User: The target is a response regulator from Spirosoma: MTASVTTPSTRSDRTFPILIIEDNPEHQVVMSYGLGQRFPQARPVFVQTTSEAVEYMQASSKNEAQAVRLILLDIYLPQPEIGWHLLTVLRHTYPRLPVIAISAYQTIEDVQRAYDLGVHSFIAKPLTTEQWINYFELLRVYWLETVTLPSDNRY

The starting minibinder is: NGEPLTAEEEKELLEEAFEVVKEMIEEYGIETKEEFEEQMAEYAEEEGLSESEIILYKYVFLVVINQ

Model: All structures and binding changes discussed here are computational predictions, unconfirmed by measurement.

User: Do the binder replacements T6Q, L62T and V63Y improve complementarity with the target?

Model: No, predicted binding worsens sharply, and the mutant has no reliable placement. In the starting binder, loop residue T6 only grazes target R113, while L62 and V63 in helix 3 rest against target V54 and T93. Polar threonine and bulky tyrosine may disrupt that close fit, though the effects can't be separated. The starting design remains the parent.

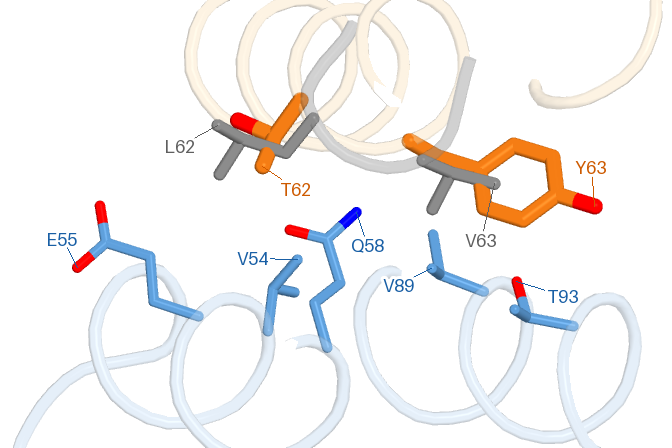
L62T and V63Y near target V54 and T93, with old side chains gray, new ones orange and target residues blue. Dashes in these pictures mark polar contacts in a single prediction; the discussion ignores those that don't recur across predictions.

User: Characterise the effect of E10S with L56I on binding.

Model: Strongly unfavourable: predicted binding suffers, with no dependable complex, so the parent stays. Its E10, in helix 1, lies against target W84 and T88 and hydrogen-bonds to H85, which binder L56 in helix 3 also touches. Serine is probably too short to cover that patch, and isoleucine's branching may alter the fit beside it.

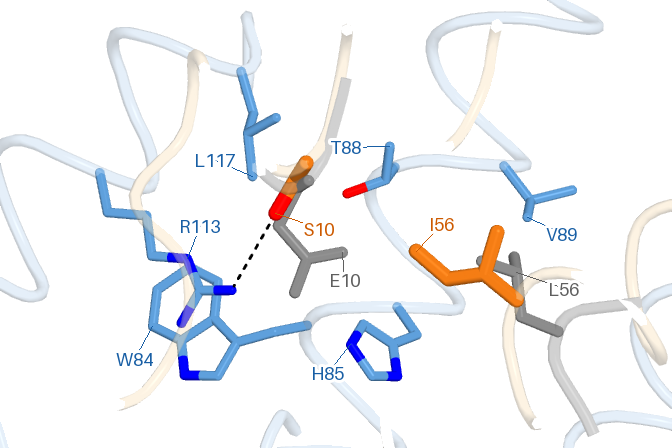
E10S and L56I with target W84, H85 and T88.

User: Classify binding after E10A, K33E, S52Y and E53L as increased, decreased or unchanged.

Model: Greatly decreased in the prediction, and the binder's position becomes uncertain. Alanine cannot make E10's hydrogen bond. K33, in helix 2, forms a salt bridge with target E55, so reversing its charge could bring repulsion. S52 and E53 only brush the area around target H85. None of these is kept.

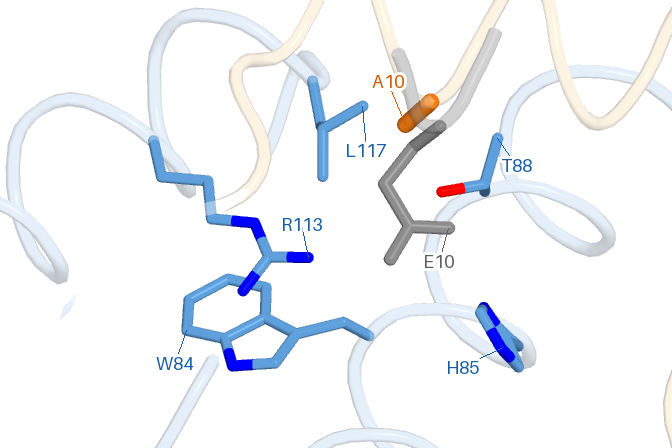
E10A laid onto the parent's pose, near target W84, H85 and T88.

User: Is it true that A7P with F18N would leave binding unaffected?

Model: No, predicted binding would drop steeply, leaving no trustworthy arrangement. In the parent, which is retained, A7 nestles against target D116 and L117, and F18 meets target H92. Proline might distort the start of helix 1, while asparagine gives up a broad aromatic surface.

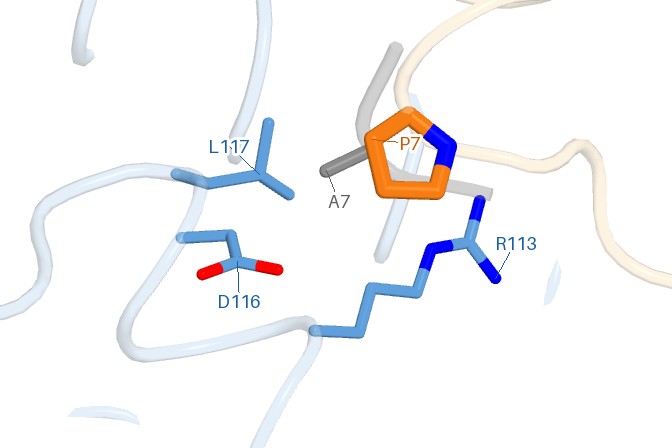
A7P beside target R113, D116 and L117.

User: How would T6S with I55Y change the interaction?

Model: It would strengthen it, by prediction, and this mutant becomes the parent. S6 makes no lasting target contact, while Y55 in helix 3 leans on target I82 as isoleucine did. Elsewhere, binder Y59 gains a hydrogen bond to the backbone of target I82, and binder L62 reaches target E55. Binder E10 leaves target W84 and approaches the like-charged E81. The benefit may come from this resettling.

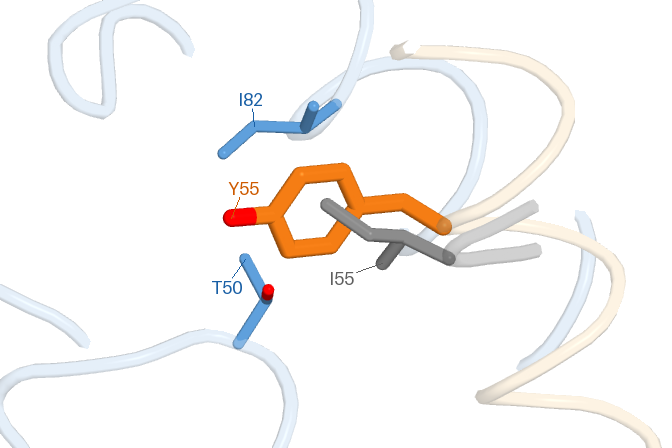
I55Y with target T50 and I82.

User: Do L14V, F18Y and E53N improve complementarity?

Model: No, predicted binding worsens, so the parent stands. V14 in helix 1 keeps leucine's contacts with target T88, V89 and H92. Y18 still meets target H92 and adds a hydrogen bond to T93, and N53 bonds to target H85. However, binder E10 loses the salt bridge it makes with target R113 in the parent, which may outweigh those additions.

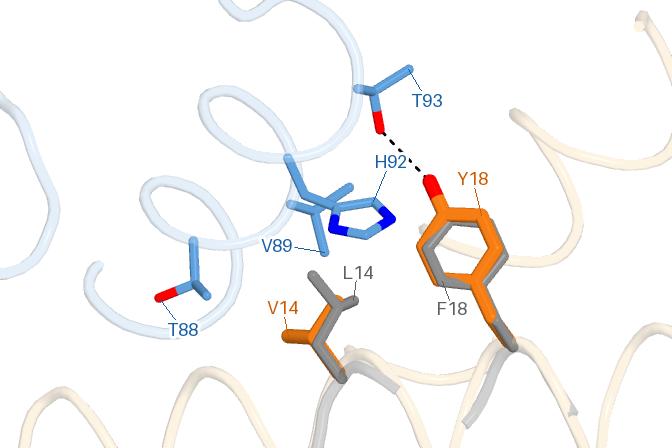
L14V and F18Y with target T88, V89, H92 and T93.

User: Characterise the effect of F18E, Y55F and L62F.

Model: Very unfavourable: predicted binding suffers and no clear docking emerges. Glutamate puts a charge where the F18 ring meets target H92, and phenylalanine may crowd L62's site against target S51, V54 and E55. Y55F, beside target I82, removes only a hydroxyl, but its share is unknown. The parent is unchanged.

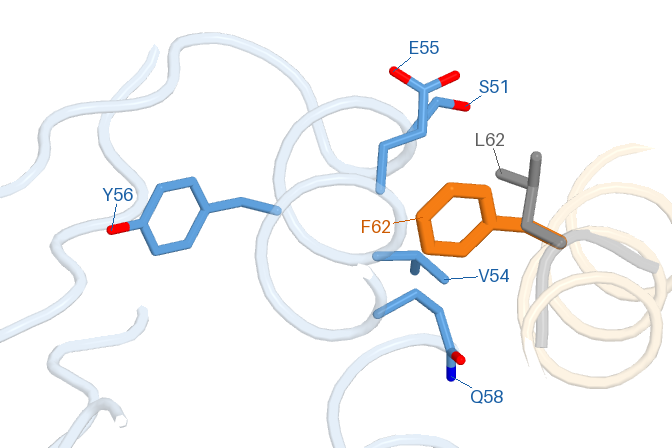
L62F laid onto the parent's pose, near target S51, V54 and E55.

User: Is binding increased, decreased or unchanged by E10T, E26A, L56A and Y59L?

Model: Heavily decreased in the model, with no settled placement, so these are dropped. Threonine cannot reproduce E10's salt bridge to target R113. Alanine shortens L56 beside target H85, and leucine cannot make Y59's side-chain hydrogen bonds, which reach target T50 and the I82 backbone. E26 has no persistent target contact. The combined loss doesn't show that each replacement is harmful.

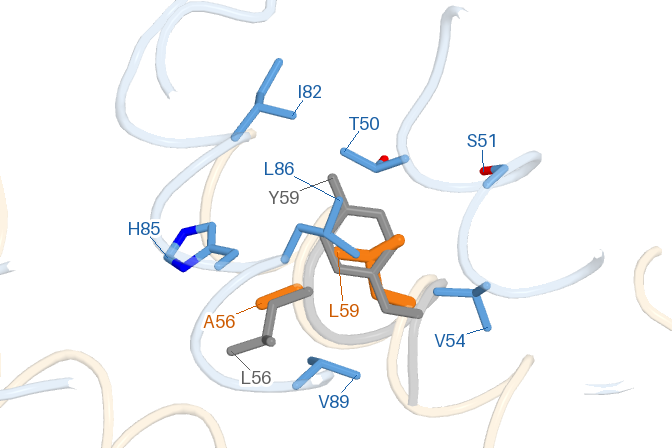
Y59L and L56A with target T50, V54, H85 and L86.

User: Would E10D, L14V, S52I and Y55I leave binding unaffected?

Model: No, predicted binding would rise, making this the parent. D10 gives up the hydrogen bond to target H85 but keeps the R113 salt bridge and touches T88 and L117. I52 sits more fully against target Q79, E81 and I82 than serine did. V14 holds target T88 and V89 without H92, and I55 only skims target T50 and I82. Binder Y59 loses its bonds to target T50 and I82. The added contacts at 10 and 52 plausibly compensate, though neither is isolated.

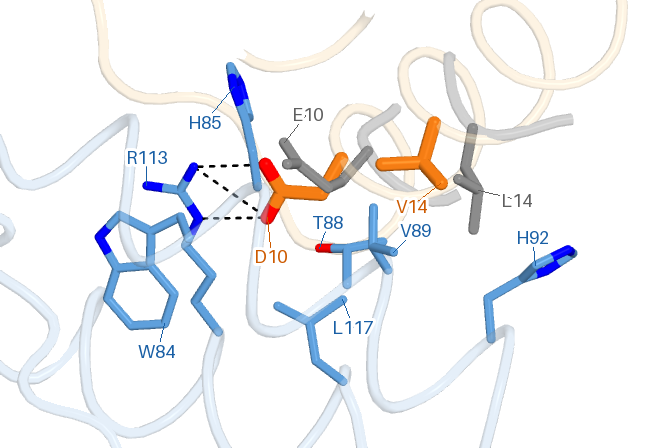
E10D and L14V with target T88, V89, R113 and L117.

User: How would I54S, L56A and Y59L change the interaction?

Model: The prediction is that they would strengthen it, and all carry forward. Position 54 stays off the interface. A56 still touches target H85, and L59 lies against target T50, V54, H85 and L86. Binder I52 gains a backbone hydrogen bond to target H85, while binder V14 and I55 settle against target H92 and I82, respectively. Smaller side chains may let helix 3 sit closer. L56A and Y59L also appeared in the mutant with E10T, so their effect seems to depend on context.

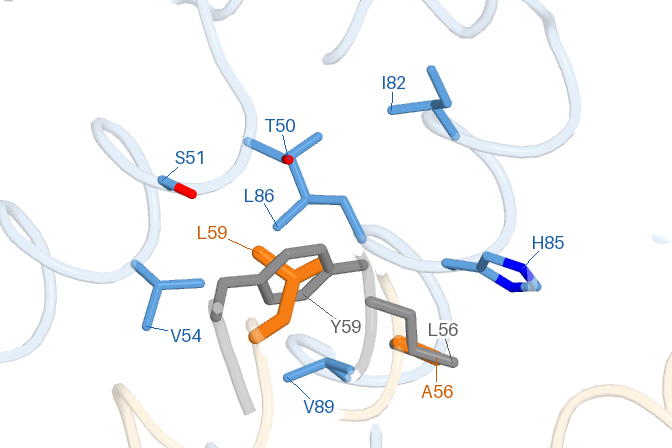
Y59L and L56A among target T50, V54, I82, H85 and L86.

User: Do A7W, K11V, F18Y and L62W improve complementarity?

Model: No, predicted binding is far worse, with no credible complex, and the parent is kept. Tryptophan may be too large both for A7's niche by target R113, D116 and L117 and for L62's by target V54. Valine cannot supply K11's side-chain hydrogen bond to the target D116 backbone. The contribution of F18Y, by target H92, is unclear.

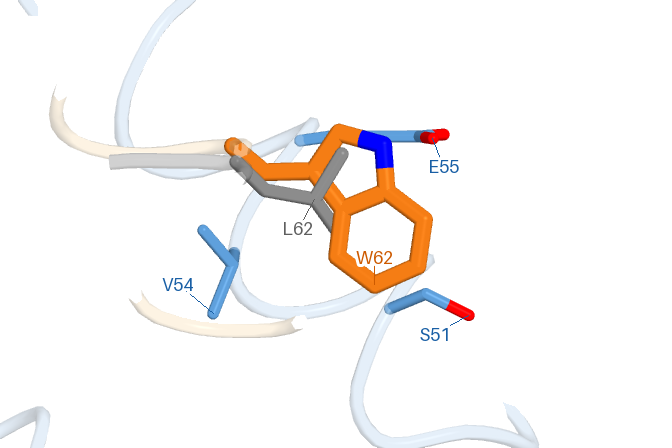
L62W with target S51, V54 and E55.

User: Characterise the effect of D10M with K33M.

Model: Unfavourable: predicted binding suffers, so neither is adopted. M10 spreads over target W84, H85, T88 and R113, but cannot form aspartate's salt bridge to R113. M33 loses lysine's pairing with target E55. The backbone hydrogen bonds from binder L5 to target R113 and binder I52 to target H85 also vanish. Extra nonpolar contact apparently doesn't repay these combined losses.

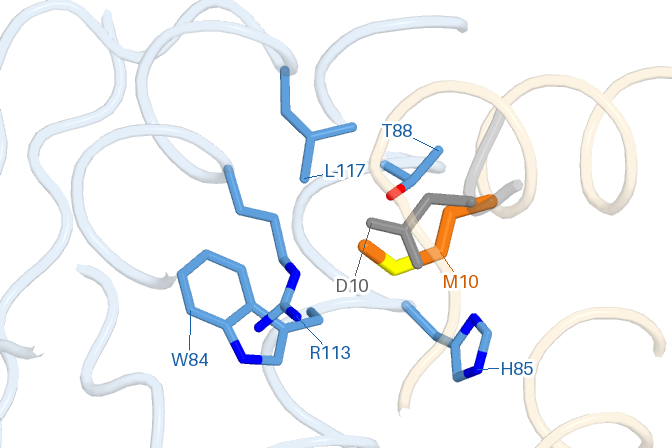
D10M with target W84, H85, T88 and R113.

User: Classify binding after E45K, L49I and E53N as increased, decreased or unchanged.

Model: Increased, according to the prediction, and this mutant takes over as parent. N53 hydrogen-bonds to target H85, which glutamate hardly reached. Position 45 in helix 2 and position 49 in the following loop stay clear of the target. The new bond is the visible explanation, but it also formed in the weaker mutant with L14V and F18Y, and the other replacements may help indirectly.

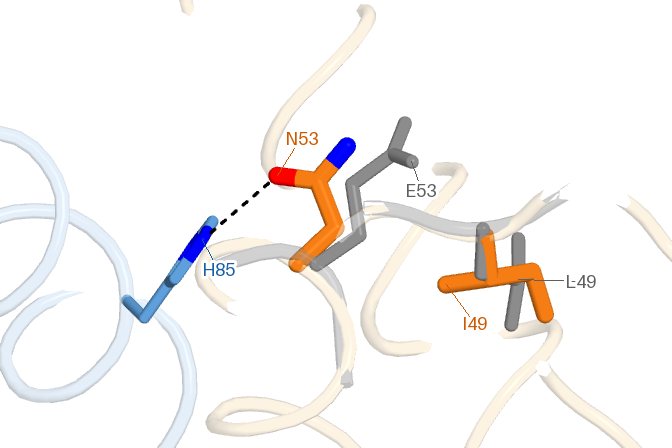
E53N and L49I with target H85.

User: Is it true that K11N, L62E and N66S would leave binding unaffected?

Model: Yes, predicted binding is essentially unaffected, and the parent stays. N11 trades target D116 and L117 for a hydrogen bond to H92. E62 bonds to target S51 but leaves V54 and E55, and S66 adds a bond to target Q58, which asparagine already touched. These gains seem to offset the losses, which include binder F18's contact with target H92 and binder K33's salt bridge.

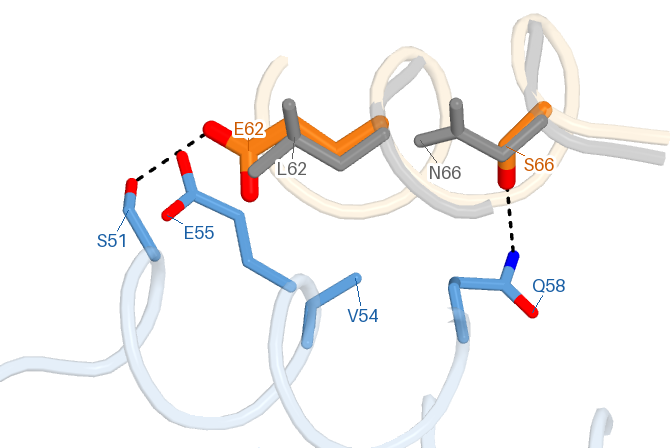
L62E and N66S with target S51, V54, E55 and Q58.

User: How would A7V, D10G and L59H change the interaction?

Model: They would weaken it severely in the model, and are discarded. V7 keeps alanine's neighbours, and H59 keeps leucine's while adding a hydrogen bond to target T50. G10 loses target R113 and L117 and scarcely reaches T88. That gap, and glycine's tendency to loosen helices, are plausible causes, as is placing polar histidine against target V54, L86 and V89.

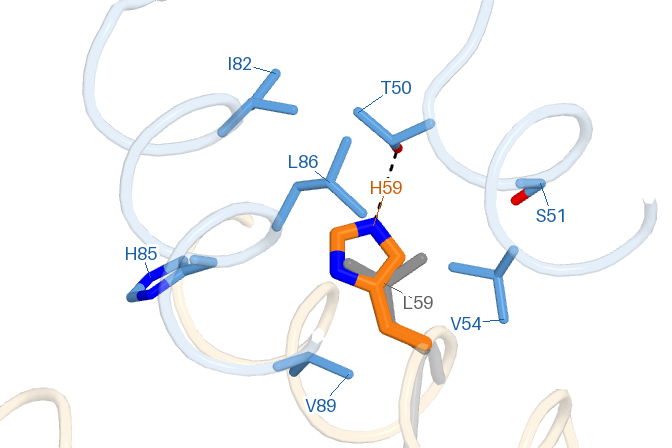
L59H among target T50, V54, L86 and V89.

User: Do D10H and N66E improve complementarity?

Model: No, predicted binding is about the same, so the parent remains. H10 loses the salt bridge to target R113, but hydrogen-bonds to E81 and H85 and touches W84 and T88. Removing aspartate's like-charge clash with target E81 may help balance the exchange. E66 rests against target Q58 as asparagine did.

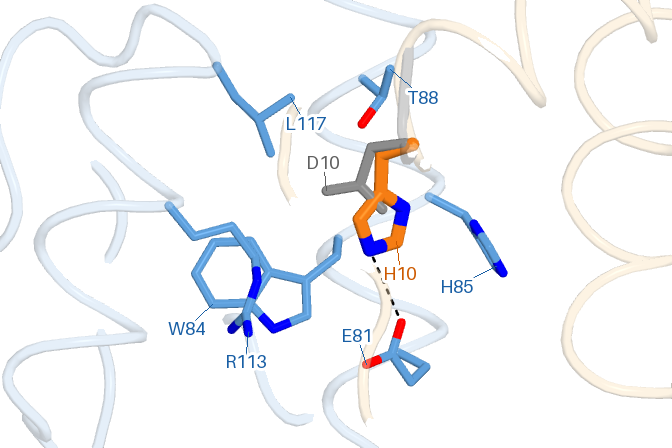
D10H with target E81, W84, H85 and R113.

User: Characterise the effect of D10L with Q67A.

Model: Neutral: predicted binding is roughly unaltered, and the parent is kept. L10 covers target W84, H85, T88, R113 and L117, apparently making up for the lost salt bridge. Position 67, at the binder's tip, is only a glancing neighbour of target Q58 either way. Binder K33's salt bridge also lapses, so neither charge pair looks indispensable.

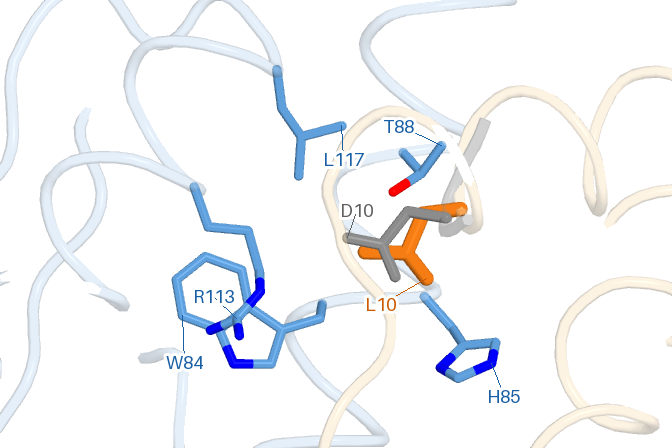
D10L with target W84, H85, T88, R113 and L117.

User: Which design is best overall, and what does this target want?

Model: The best is the parent produced by E45K, L49I and E53N, with a confidently modelled interface and far better predicted binding than the start: NGEPLSAEEDKELVEEAFEVVKEMIEEYGIETKEEFEEQMAEYAKEEGISEINSIAYKLVFLVVINQ

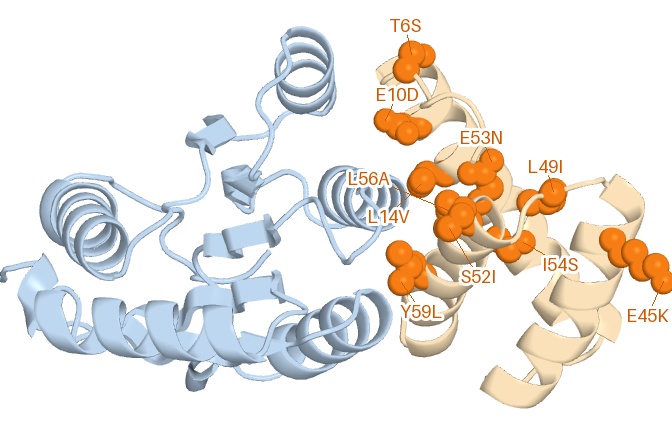
The final complex, with the target pale blue, the binder pale orange and side chains that differ from the start as orange spheres.

The predictions favor binder helices 1 and 3 lying across the target helix that bears H85, T88, V89 and H92. In helix 1, they favor small A7 by target D116 and L117, nonpolar V14 against target T88 and V89, and aromatic F18 at target H92. Position 10 suits aspartate paired with target R113, though histidine or leucine does comparably through other contacts.

In helix 3, they favor compact nonpolar side chains: I52 and I55 by target E81 and I82, A56 at target H85, L59 against target V54, L86 and V89, and L62 and V63 by target V54 and T93. Polar support comes from binder N53 at target H85, K11 at the target D116 backbone and K33 at target E55.

They disfavor mutants with glycine, alanine, serine or threonine at 10, aromatic bulk at 62, proline or tryptophan at 7, or replacements of F18, although each was tested only alongside other changes. Extra hydrogen bonds alone do not reliably improve predicted binding when existing contacts are lost.